# Side-chain replacements in an antibody Fv against an HPr domain-containing protein

The target was an HPr domain-containing protein from Eubacteriales.

Target sequence: MQEYRIKLNNTGEVREFVRAAERCPFDIDVYYNHIFVDGKSILGMMGLDLGQTLNVRCNGSDEAFEAFLREFPERRGNVA

Starting Fv, numbered sequentially along each chain: VH: EVTLKESGPALVKPTQTLTLTCTFSGFSLTTNLLFAGWIRQPPGKALEWLANIFSYDFIDYNPSLKNRLTISKDTSKNQVVLTMTNMDPVDTATYYCARADPNGLGVWGQGTMVTVSS VL: DIQMTQSPSSLSASVGDRVTITCLASEDISRHLAWYQQKPGKAPKLLIYAASTLQSGVPSRFSGSGSGTDYTLTISSLQPEDFATYYCQQYRELSLTFGGGTKVEIK

Here is the predicted structure of the unmutated complex.
Amino acid sequence: MQEYRIKLNNTGEVREFVRAAERCPFDIDVYYNHIFVDGKSILGMMGLDLGQTLNVRCNGSDEAFEAFLREFPERRGNVA
Amino acid sequence: EVTLKESGPALVKPTQTLTLTCTFSGFSLTTNLLFAGWIRQPPGKALEWLANIFSYDFIDYNPSLKNRLTISKDTSKNQVVLTMTNMDPVDTATYYCARADPNGLGVWGQGTMVTVSS
Amino acid sequence: DIQMTQSPSSLSASVGDRVTITCLASEDISRHLAWYQQKPGKAPKLLIYAASTLQSGVPSRFSGSGSGTDYTLTISSLQPEDFATYYCQQYRELSLTFGGGTKVEIK
Repeated sequence: MQEYRIKLNNTGEVREFVRAAERCPFDIDVYYNHIFVDGKSILGMMGLDLGQTLNVRCNGSDEAFEAFLREFPERRGNVA
Repeated sequence: EVTLKESGPALVKPTQTLTLTCTFSGFSLTTNLLFAGWIRQPPGKALEWLANIFSYDFIDYNPSLKNRLTISKDTSKNQVVLTMTNMDPVDTATYYCARADPNGLGVWGQGTMVTVSS
Repeated sequence: DIQMTQSPSSLSASVGDRVTITCLASEDISRHLAWYQQKPGKAPKLLIYAASTLQSGVPSRFSGSGSGTDYTLTISSLQPEDFATYYCQQYRELSLTFGGGTKVEIK
């Protein structure tokens, strides 16, 4: 079980996330403030408040997905 | 416990604009992220998706109808509103609103029949 | 748009029969598929989501299967209340699309 913190800034990034998550053979949960969504569901993911930092819980490990997640940091004092 | 109810005219003349309202009960648009959609069904025919409205007013329309559709929300009245311009007899259908859950369209209104005729 | 082709368009069956309904997507929808039941004069009711997960309160005689482009709804032992029209619907994309429906009638 691994957890990541990411920020998705627009609907295009949400779509990229869902497509990447779909390739994983394990469950991916996305949550904030007690709201939990299937990371493989475009309907659920499009309902999220994109102003929030998202917690991503992986019920497994996949190097390609982990590399993908690093493209969406929570914007900790880096390039604008 | 969440319910949706459609309201609007039962009869519309060709070329007129249809305005339909979906009212939510048991769910607050001011305190919850909303994703709601409109679906129609002509008599004896299949369901057709029209529009969705999501958080921060992200909106998606059926591409074949997008120039005729406008969806909006009124959080003070707990409502989602659909407007469809230039109505034609082929637009005669039952119109449903539904709440989109991560798992599909989990809550539907009862539907409202709209007839378009001279 | 992802096109959904549903078959058969109608079928007649007796109480106790096993009924199978098929839905084909024009492209891979990665099991983002829902099944709905609709009775005359009523709104559709969600039965199954994620291709095979039963919605709460749905009887276990309903089941879904499939992956990629090919999906199936099965009713293992048809009951009188199951005579209705069934729709599949993809939610892989926000431009939601429904199958044409399958009317299940009493023989």

The structures and binding effects described here, however plausible, were computed and not measured.

## Round 1

Heavy-chain F35Q and G104Y, with light-chain L94H, gave a large predicted loss against the starting design. Heavy-chain Phe35 had rested on target Gly47, and light-chain Leu94 on target Ile42 and Met46. Polar side chains probably suited this nonpolar patch poorly, but the variant could not be placed reliably on the target. The starting design was kept.

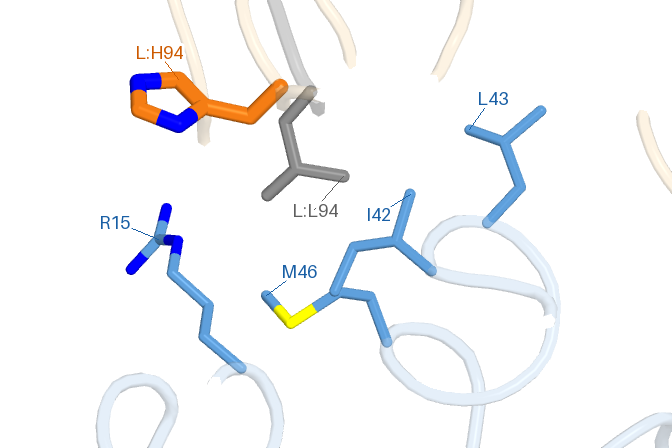
Light-chain L94H is laid onto the earlier pose near target Ile42 and Met46, with the old side chain gray, the new one orange and target residues blue. Dashes in these pictures mark polar contacts in a single prediction; only those that persist from model to model count as bonds in the text.

## Round 2

Heavy-chain N32P and Y56N were predicted to boost binding. Pro32 lay against target Ile35, whereas the asparagine it replaced had made no lasting contact. Heavy-chain Tyr56 had hydrogen-bonded to target Asp49; the shorter Asn56 bonded instead to the backbone of target Met46 and Leu48, a role well suited to a small amide. Heavy-chain Leu33 also gained contacts with target Ile35 and Val37. Either replacement could have been responsible, and both entered the best design so far.

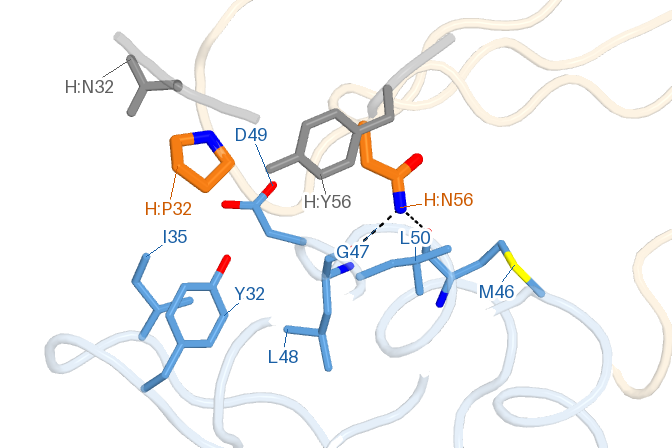
Heavy-chain Y56N and N32P are shown with target Ile35, Met46, Leu48 and Asp49.

## Round 3

With heavy-chain F54I and F58N and light-chain S30V and Y91R, predicted binding was reduced. Heavy-chain Phe58 had pressed against target Thr11 and Met46, which the asparagine only grazed, and heavy-chain Asn56 lost its bonds to the target backbone. Heavy-chain Ile54 and light-chain Arg91 still reached target Met46 and Leu43, respectively, although a charge beside leucine may have been costly.

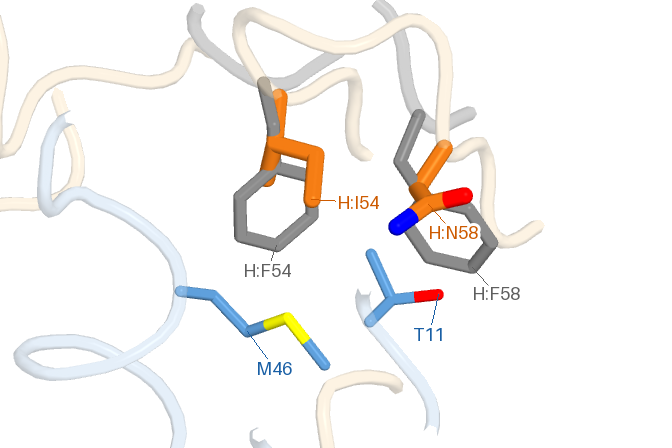
Heavy-chain F58N and F54I appear near target Thr11 and Met46, with the old binder laid onto the new pose.

## Round 4

Heavy-chain N56W with light-chain Y91V, R92M and L96V came out behind in the prediction. The tryptophan covered target Gly47, Leu48 and Asp49 but gave up the asparagine's hydrogen bonds. Light-chain Met92, being uncharged, could not keep the arginine's salt bridge to target Glu22. Added nonpolar contact apparently did not repay these polar losses.

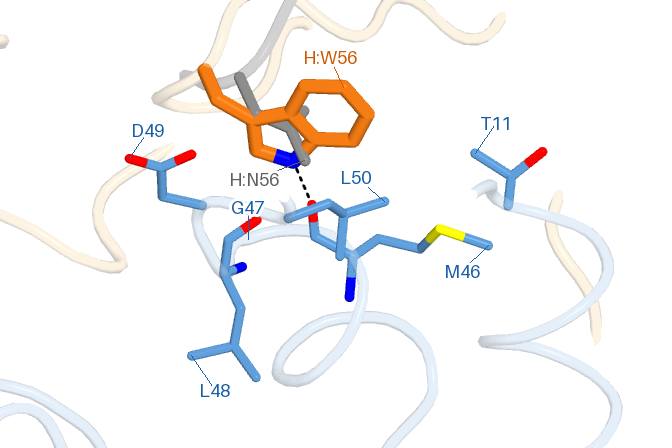
Heavy-chain N56W is shown beside target Met46, Gly47, Leu48 and Asp49.

## Round 5

Heavy-chain L33Y, F35E and F58G were predicted to diminish binding sharply. The original side chains had covered target Ile35, Val37, Leu43 and Met46, among other residues. No dependable complex emerged, but placing a charge near target Leu43 and deleting the ring beside target Met46 plausibly disrupted this hydrophobic cluster.

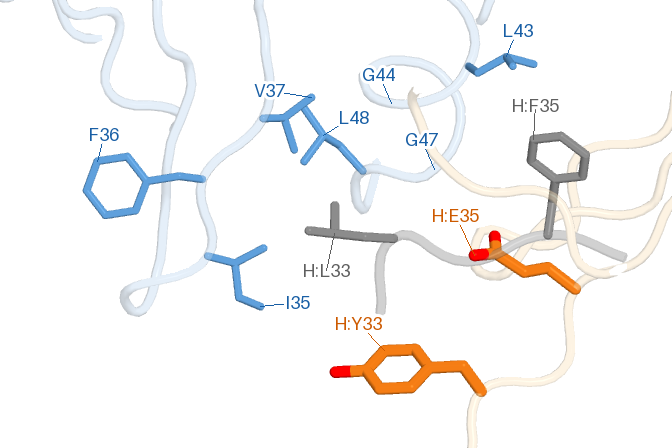
Heavy-chain L33Y and F35E are laid onto the earlier pose near target Ile35, Val37 and Leu43.

## Round 6

The variant with heavy-chain F54I and light-chain Y91H, L94Q and L96V was expected to be a much weaker binder. Its position on the target was uncertain. Light-chain Tyr91 had contacted target Leu43, and light-chain Leu94 target Ile42 and Met46, so greater polarity against these nonpolar residues was one possible cause.

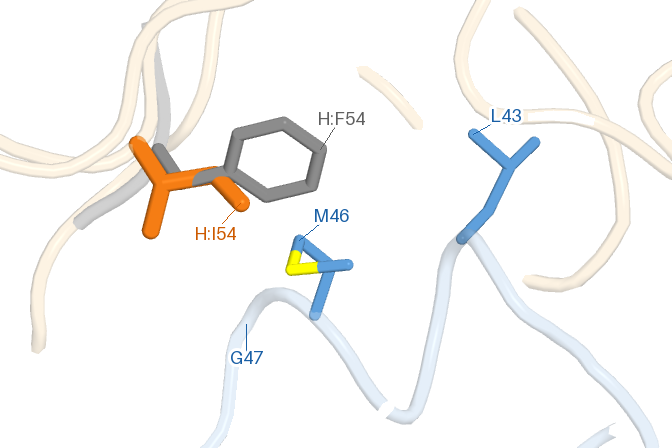
Heavy-chain F54I is laid onto the earlier pose beside target Leu43, Met46 and Gly47.

## Round 7

Heavy-chain F35V with light-chain H32E, R92H and L94D brought a large predicted loss. Light-chain His32 had hydrogen-bonded to the backbone of target Lys40, and light-chain Arg92 had paired with target Glu22. The new contacts could not be modelled with confidence, but removing that arginine while adding acids near target Glu22 and Ile42 was probably unfavorable.

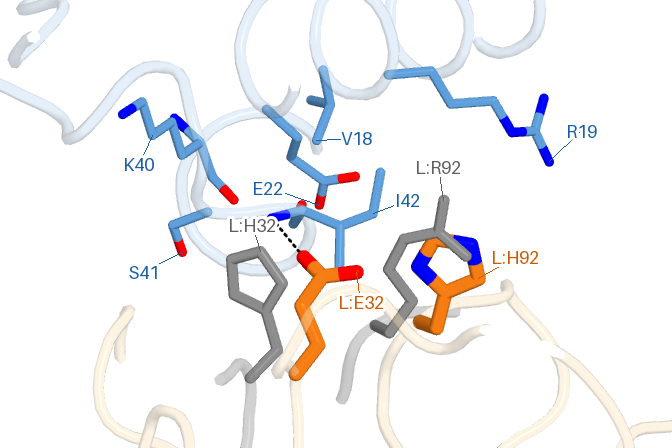
Light-chain H32E and R92H are shown with target Glu22, Lys40 and Ile42.

## Round 8

Heavy-chain F54Y with light-chain R92W and L94I reduced predicted binding. Light-chain Trp92 spread over target Arg15, Val18, Arg19 and Ile42, and light-chain Asp28 gained a salt bridge to target Arg19. However, the bridge to target Glu22 disappeared, and both heavy-chain Tyr54 and light-chain Ile94 lost touch with target Met46. The new contacts seemed to be worth less than the old ones.

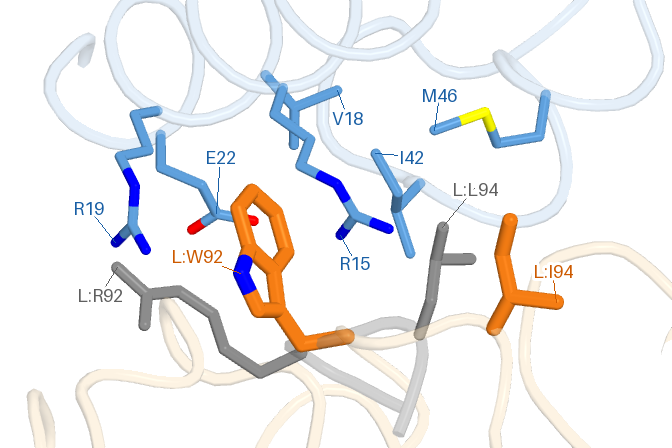
Light-chain R92W and L94I appear with target Arg15, Arg19, Glu22, Ile42 and Met46.

## Round 9

Heavy-chain P32L with light-chain S30N and Y91L came out ahead in the prediction. Light-chain Leu91 kept the tyrosine's contact with target Leu43, and light-chain Leu96 now joined it, suggesting a closer fit around the smaller side chain. Light-chain Asn30 settled against target Glu22. In the heavy chain, position 32 lost target Ile35 while Leu33 gained target Gly47. The effects could not be separated, and this became the best design so far.

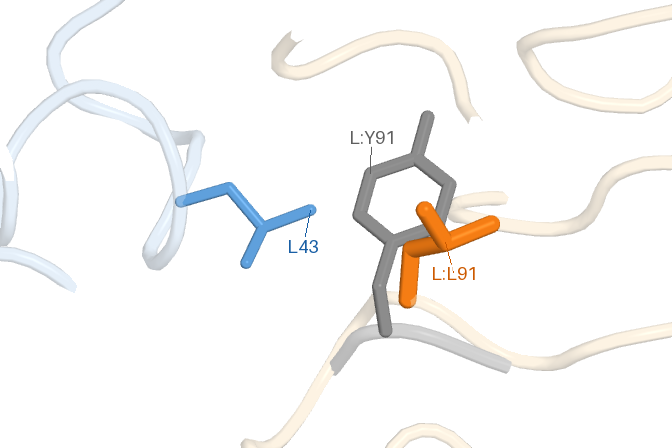
Light-chain Y91L is shown beside target Leu43.

## Round 10

Heavy-chain L32P, A36V and A100G, with light-chain N30S, produced a predicted gain. The restored heavy-chain Pro32 again met target Ile35, and the restored light-chain Ser30 hydrogen-bonded to target Glu22. Target Arg19 no longer lay close to the like-charged light-chain Arg92, although it also lost a salt bridge to light-chain Glu93. Heavy-chain Val36 and Gly100 did not steadily touch the target, so contacts could not explain any part they played. All four replacements were carried forward.

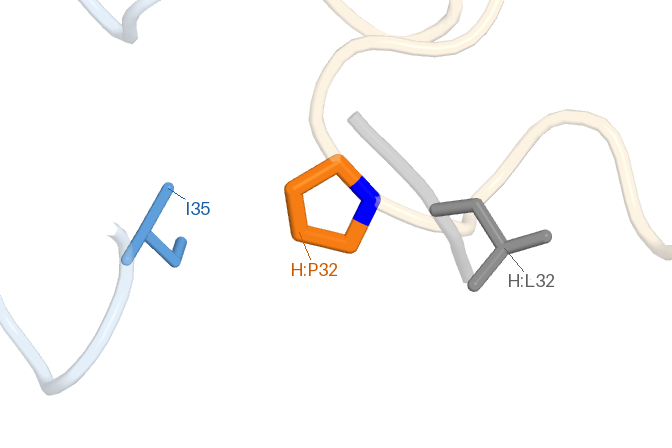
Heavy-chain L32P is shown beside target Ile35.

## Round 11

With heavy-chain L33H and N56W and light-chain R92L, predicted binding was greatly reduced. The replaced residues had supplied, respectively, nonpolar contact with target Ile35 and Val37, hydrogen bonds to the target backbone at Met46 through Leu48, and the bridge to target Glu22. Disturbing all three may explain why no convincing complex was found.

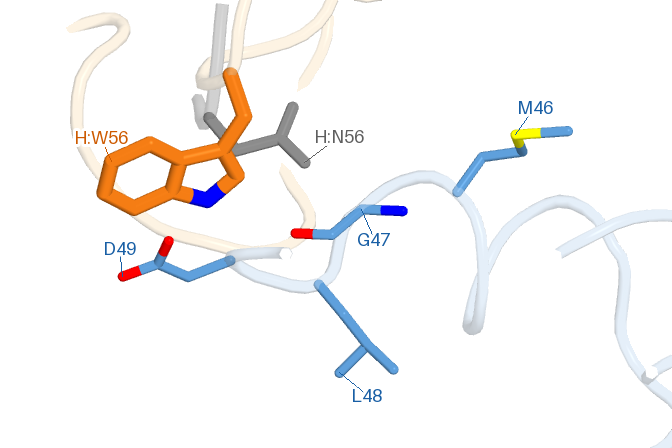
Heavy-chain N56W appears with target Met46, Gly47, Leu48 and Asp49.

## Round 12

Heavy-chain F54T and D101L with light-chain R92M and L94Y fell far behind in the prediction. Threonine removed a ring that had lain on target Leu43 and Gly47, and methionine removed the charge facing target Glu22. Tyrosine may also have crowded target Ile42 and Met46, though the modelled placement was too uncertain to tell.

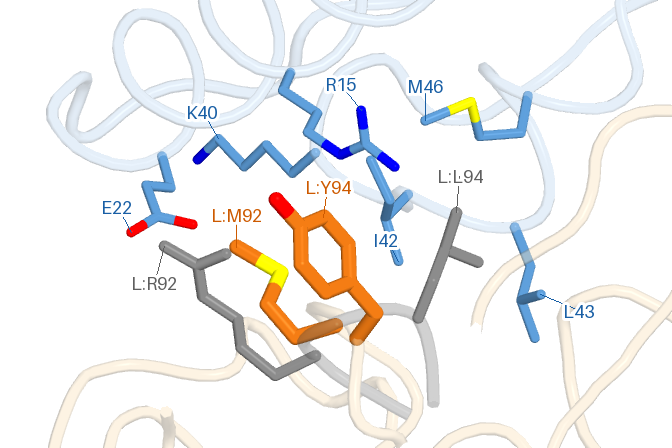
Light-chain L94Y and R92M are shown with target Glu22, Ile42 and Met46.

## Round 13

Heavy-chain L33W, N56Q and P102D were predicted to diminish binding greatly. Trp33 kept target Ile35 and gained a backbone hydrogen bond to target Gly47, but lost target Val37. Heavy-chain Gln56, only one methylene longer than asparagine, bonded to target Asp49 instead of the neighboring backbone. Heavy-chain Asp102 lost the proline's contact with target Gly44 and set a charge against target Leu43, probably a poor match.

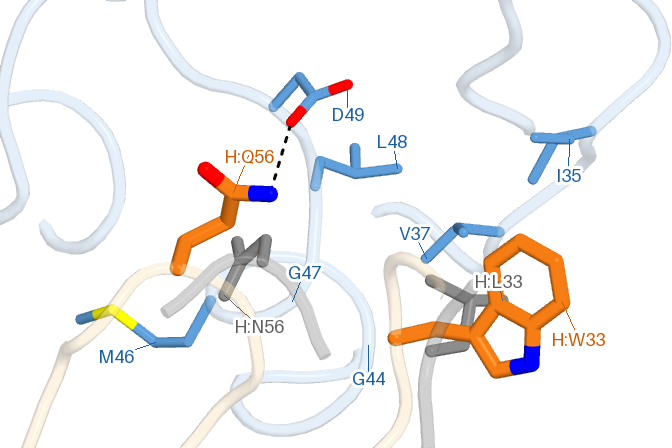
Heavy-chain L33W and N56Q appear with target Ile35, Val37, Gly47 and Asp49.

## Round 14

Heavy-chain N56F and light-chain L96D led to a predicted loss. The phenylalanine leaned on target Leu48 and Asp49 but had no polar group to reproduce the asparagine's hydrogen bonds. Light-chain Asp96 merely brushed target Leu43, against which the leucine had packed. Either change could have accounted for the result.

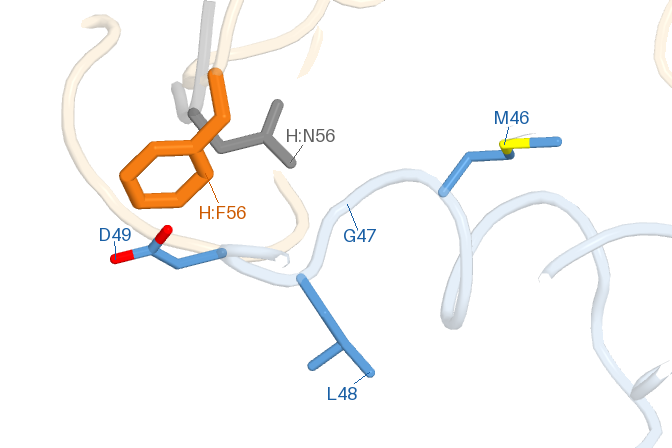
Heavy-chain N56F is shown with target Met46, Gly47, Leu48 and Asp49.

## Round 15

Heavy-chain P32A, L33F and F58H with light-chain L91Y were expected to make a weaker binder. Heavy-chain Ala32 lost target Ile35, and heavy-chain Phe33 lost target Val37. Heavy-chain Asn56 also lost its bond to target Gly47, which now bonded to the binder's backbone at Phe33. Heavy-chain His58 and light-chain Tyr91 kept their predecessors' partners. A new salt bridge from heavy-chain Asp60 to target Arg15 apparently did not compensate.

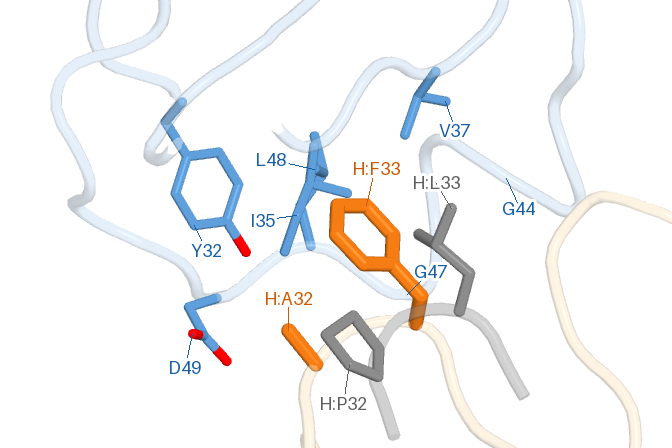
Heavy-chain L33F and P32A appear with target Ile35, Val37 and Gly47.

## Round 16

Heavy-chain L33W and F58M with light-chain H32Y and L94E resulted in a large predicted loss. Heavy-chain Trp33 retained target Ile35 and Val37, so the cause may have lain elsewhere. Heavy-chain Met58 and light-chain Glu94 both lost target Met46, and the new glutamate paired with target Arg15 in place of light-chain Glu93. Light-chain Tyr32 exchanged hydrogen bonds to target Glu22 and Lys40 for bonding to target Asp38.

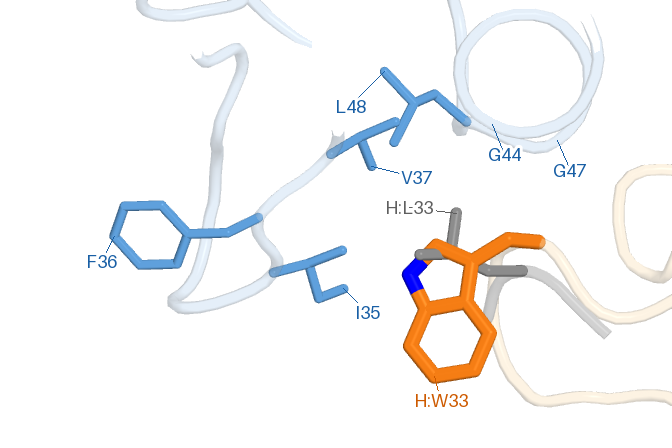
Heavy-chain L33W is shown with target Ile35, Val37 and Gly47.

## The final design and what the target favored

The round 10 design was the best overall and was expected to be a much stronger binder than the start, although its modelled interface was only moderately confident. It carried heavy-chain N32P, A36V, Y56N and A100G, and light-chain Y91L.

Final Fv: VH: EVTLKESGPALVKPTQTLTLTCTFSGFSLTTPLLFVGWIRQPPGKALEWLANIFSNDFIDYNPSLKNRLTISKDTSKNQVVLTMTNMDPVDTATYYCARGDPNGLGVWGQGTMVTVSS VL: DIQMTQSPSSLSASVGDRVTITCLASEDISRHLAWYQQKPGKAPKLLIYAASTLQSGVPSRFSGSGSGTDYTLTISSLQPEDFATYYCQQLRELSLTFGGGTKVEIK

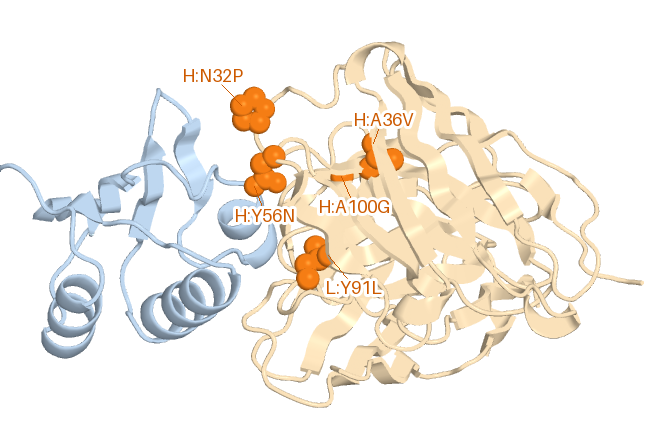
The final complex is shown with the target pale blue, the binder pale orange and the side chains that differ from the start as orange spheres.

Because every round combined replacements, the preferences at single positions remained inferences. The predictions favored nonpolar cover over the target's helical residues Ile42, Leu43, Gly44, Met46 and Gly47. This came from heavy-chain Phe35, Phe54, Phe58 and Pro102 and light-chain Leu91, Leu94 and Leu96. Heavy-chain Pro32 and Leu33 extended it to the target strand at Ile35 and Val37.

Around that patch, the predictions favored well-placed polar groups: a short amide at heavy-chain 56 for the target backbone, and light-chain Arg92, Ser30 and His32 for target Glu22. They disfavored variants that put charged or polar residues into the nonpolar cluster, uncovered target Met46, enlarged heavy-chain Asn56 or replaced light-chain Arg92, even when new contacts formed elsewhere.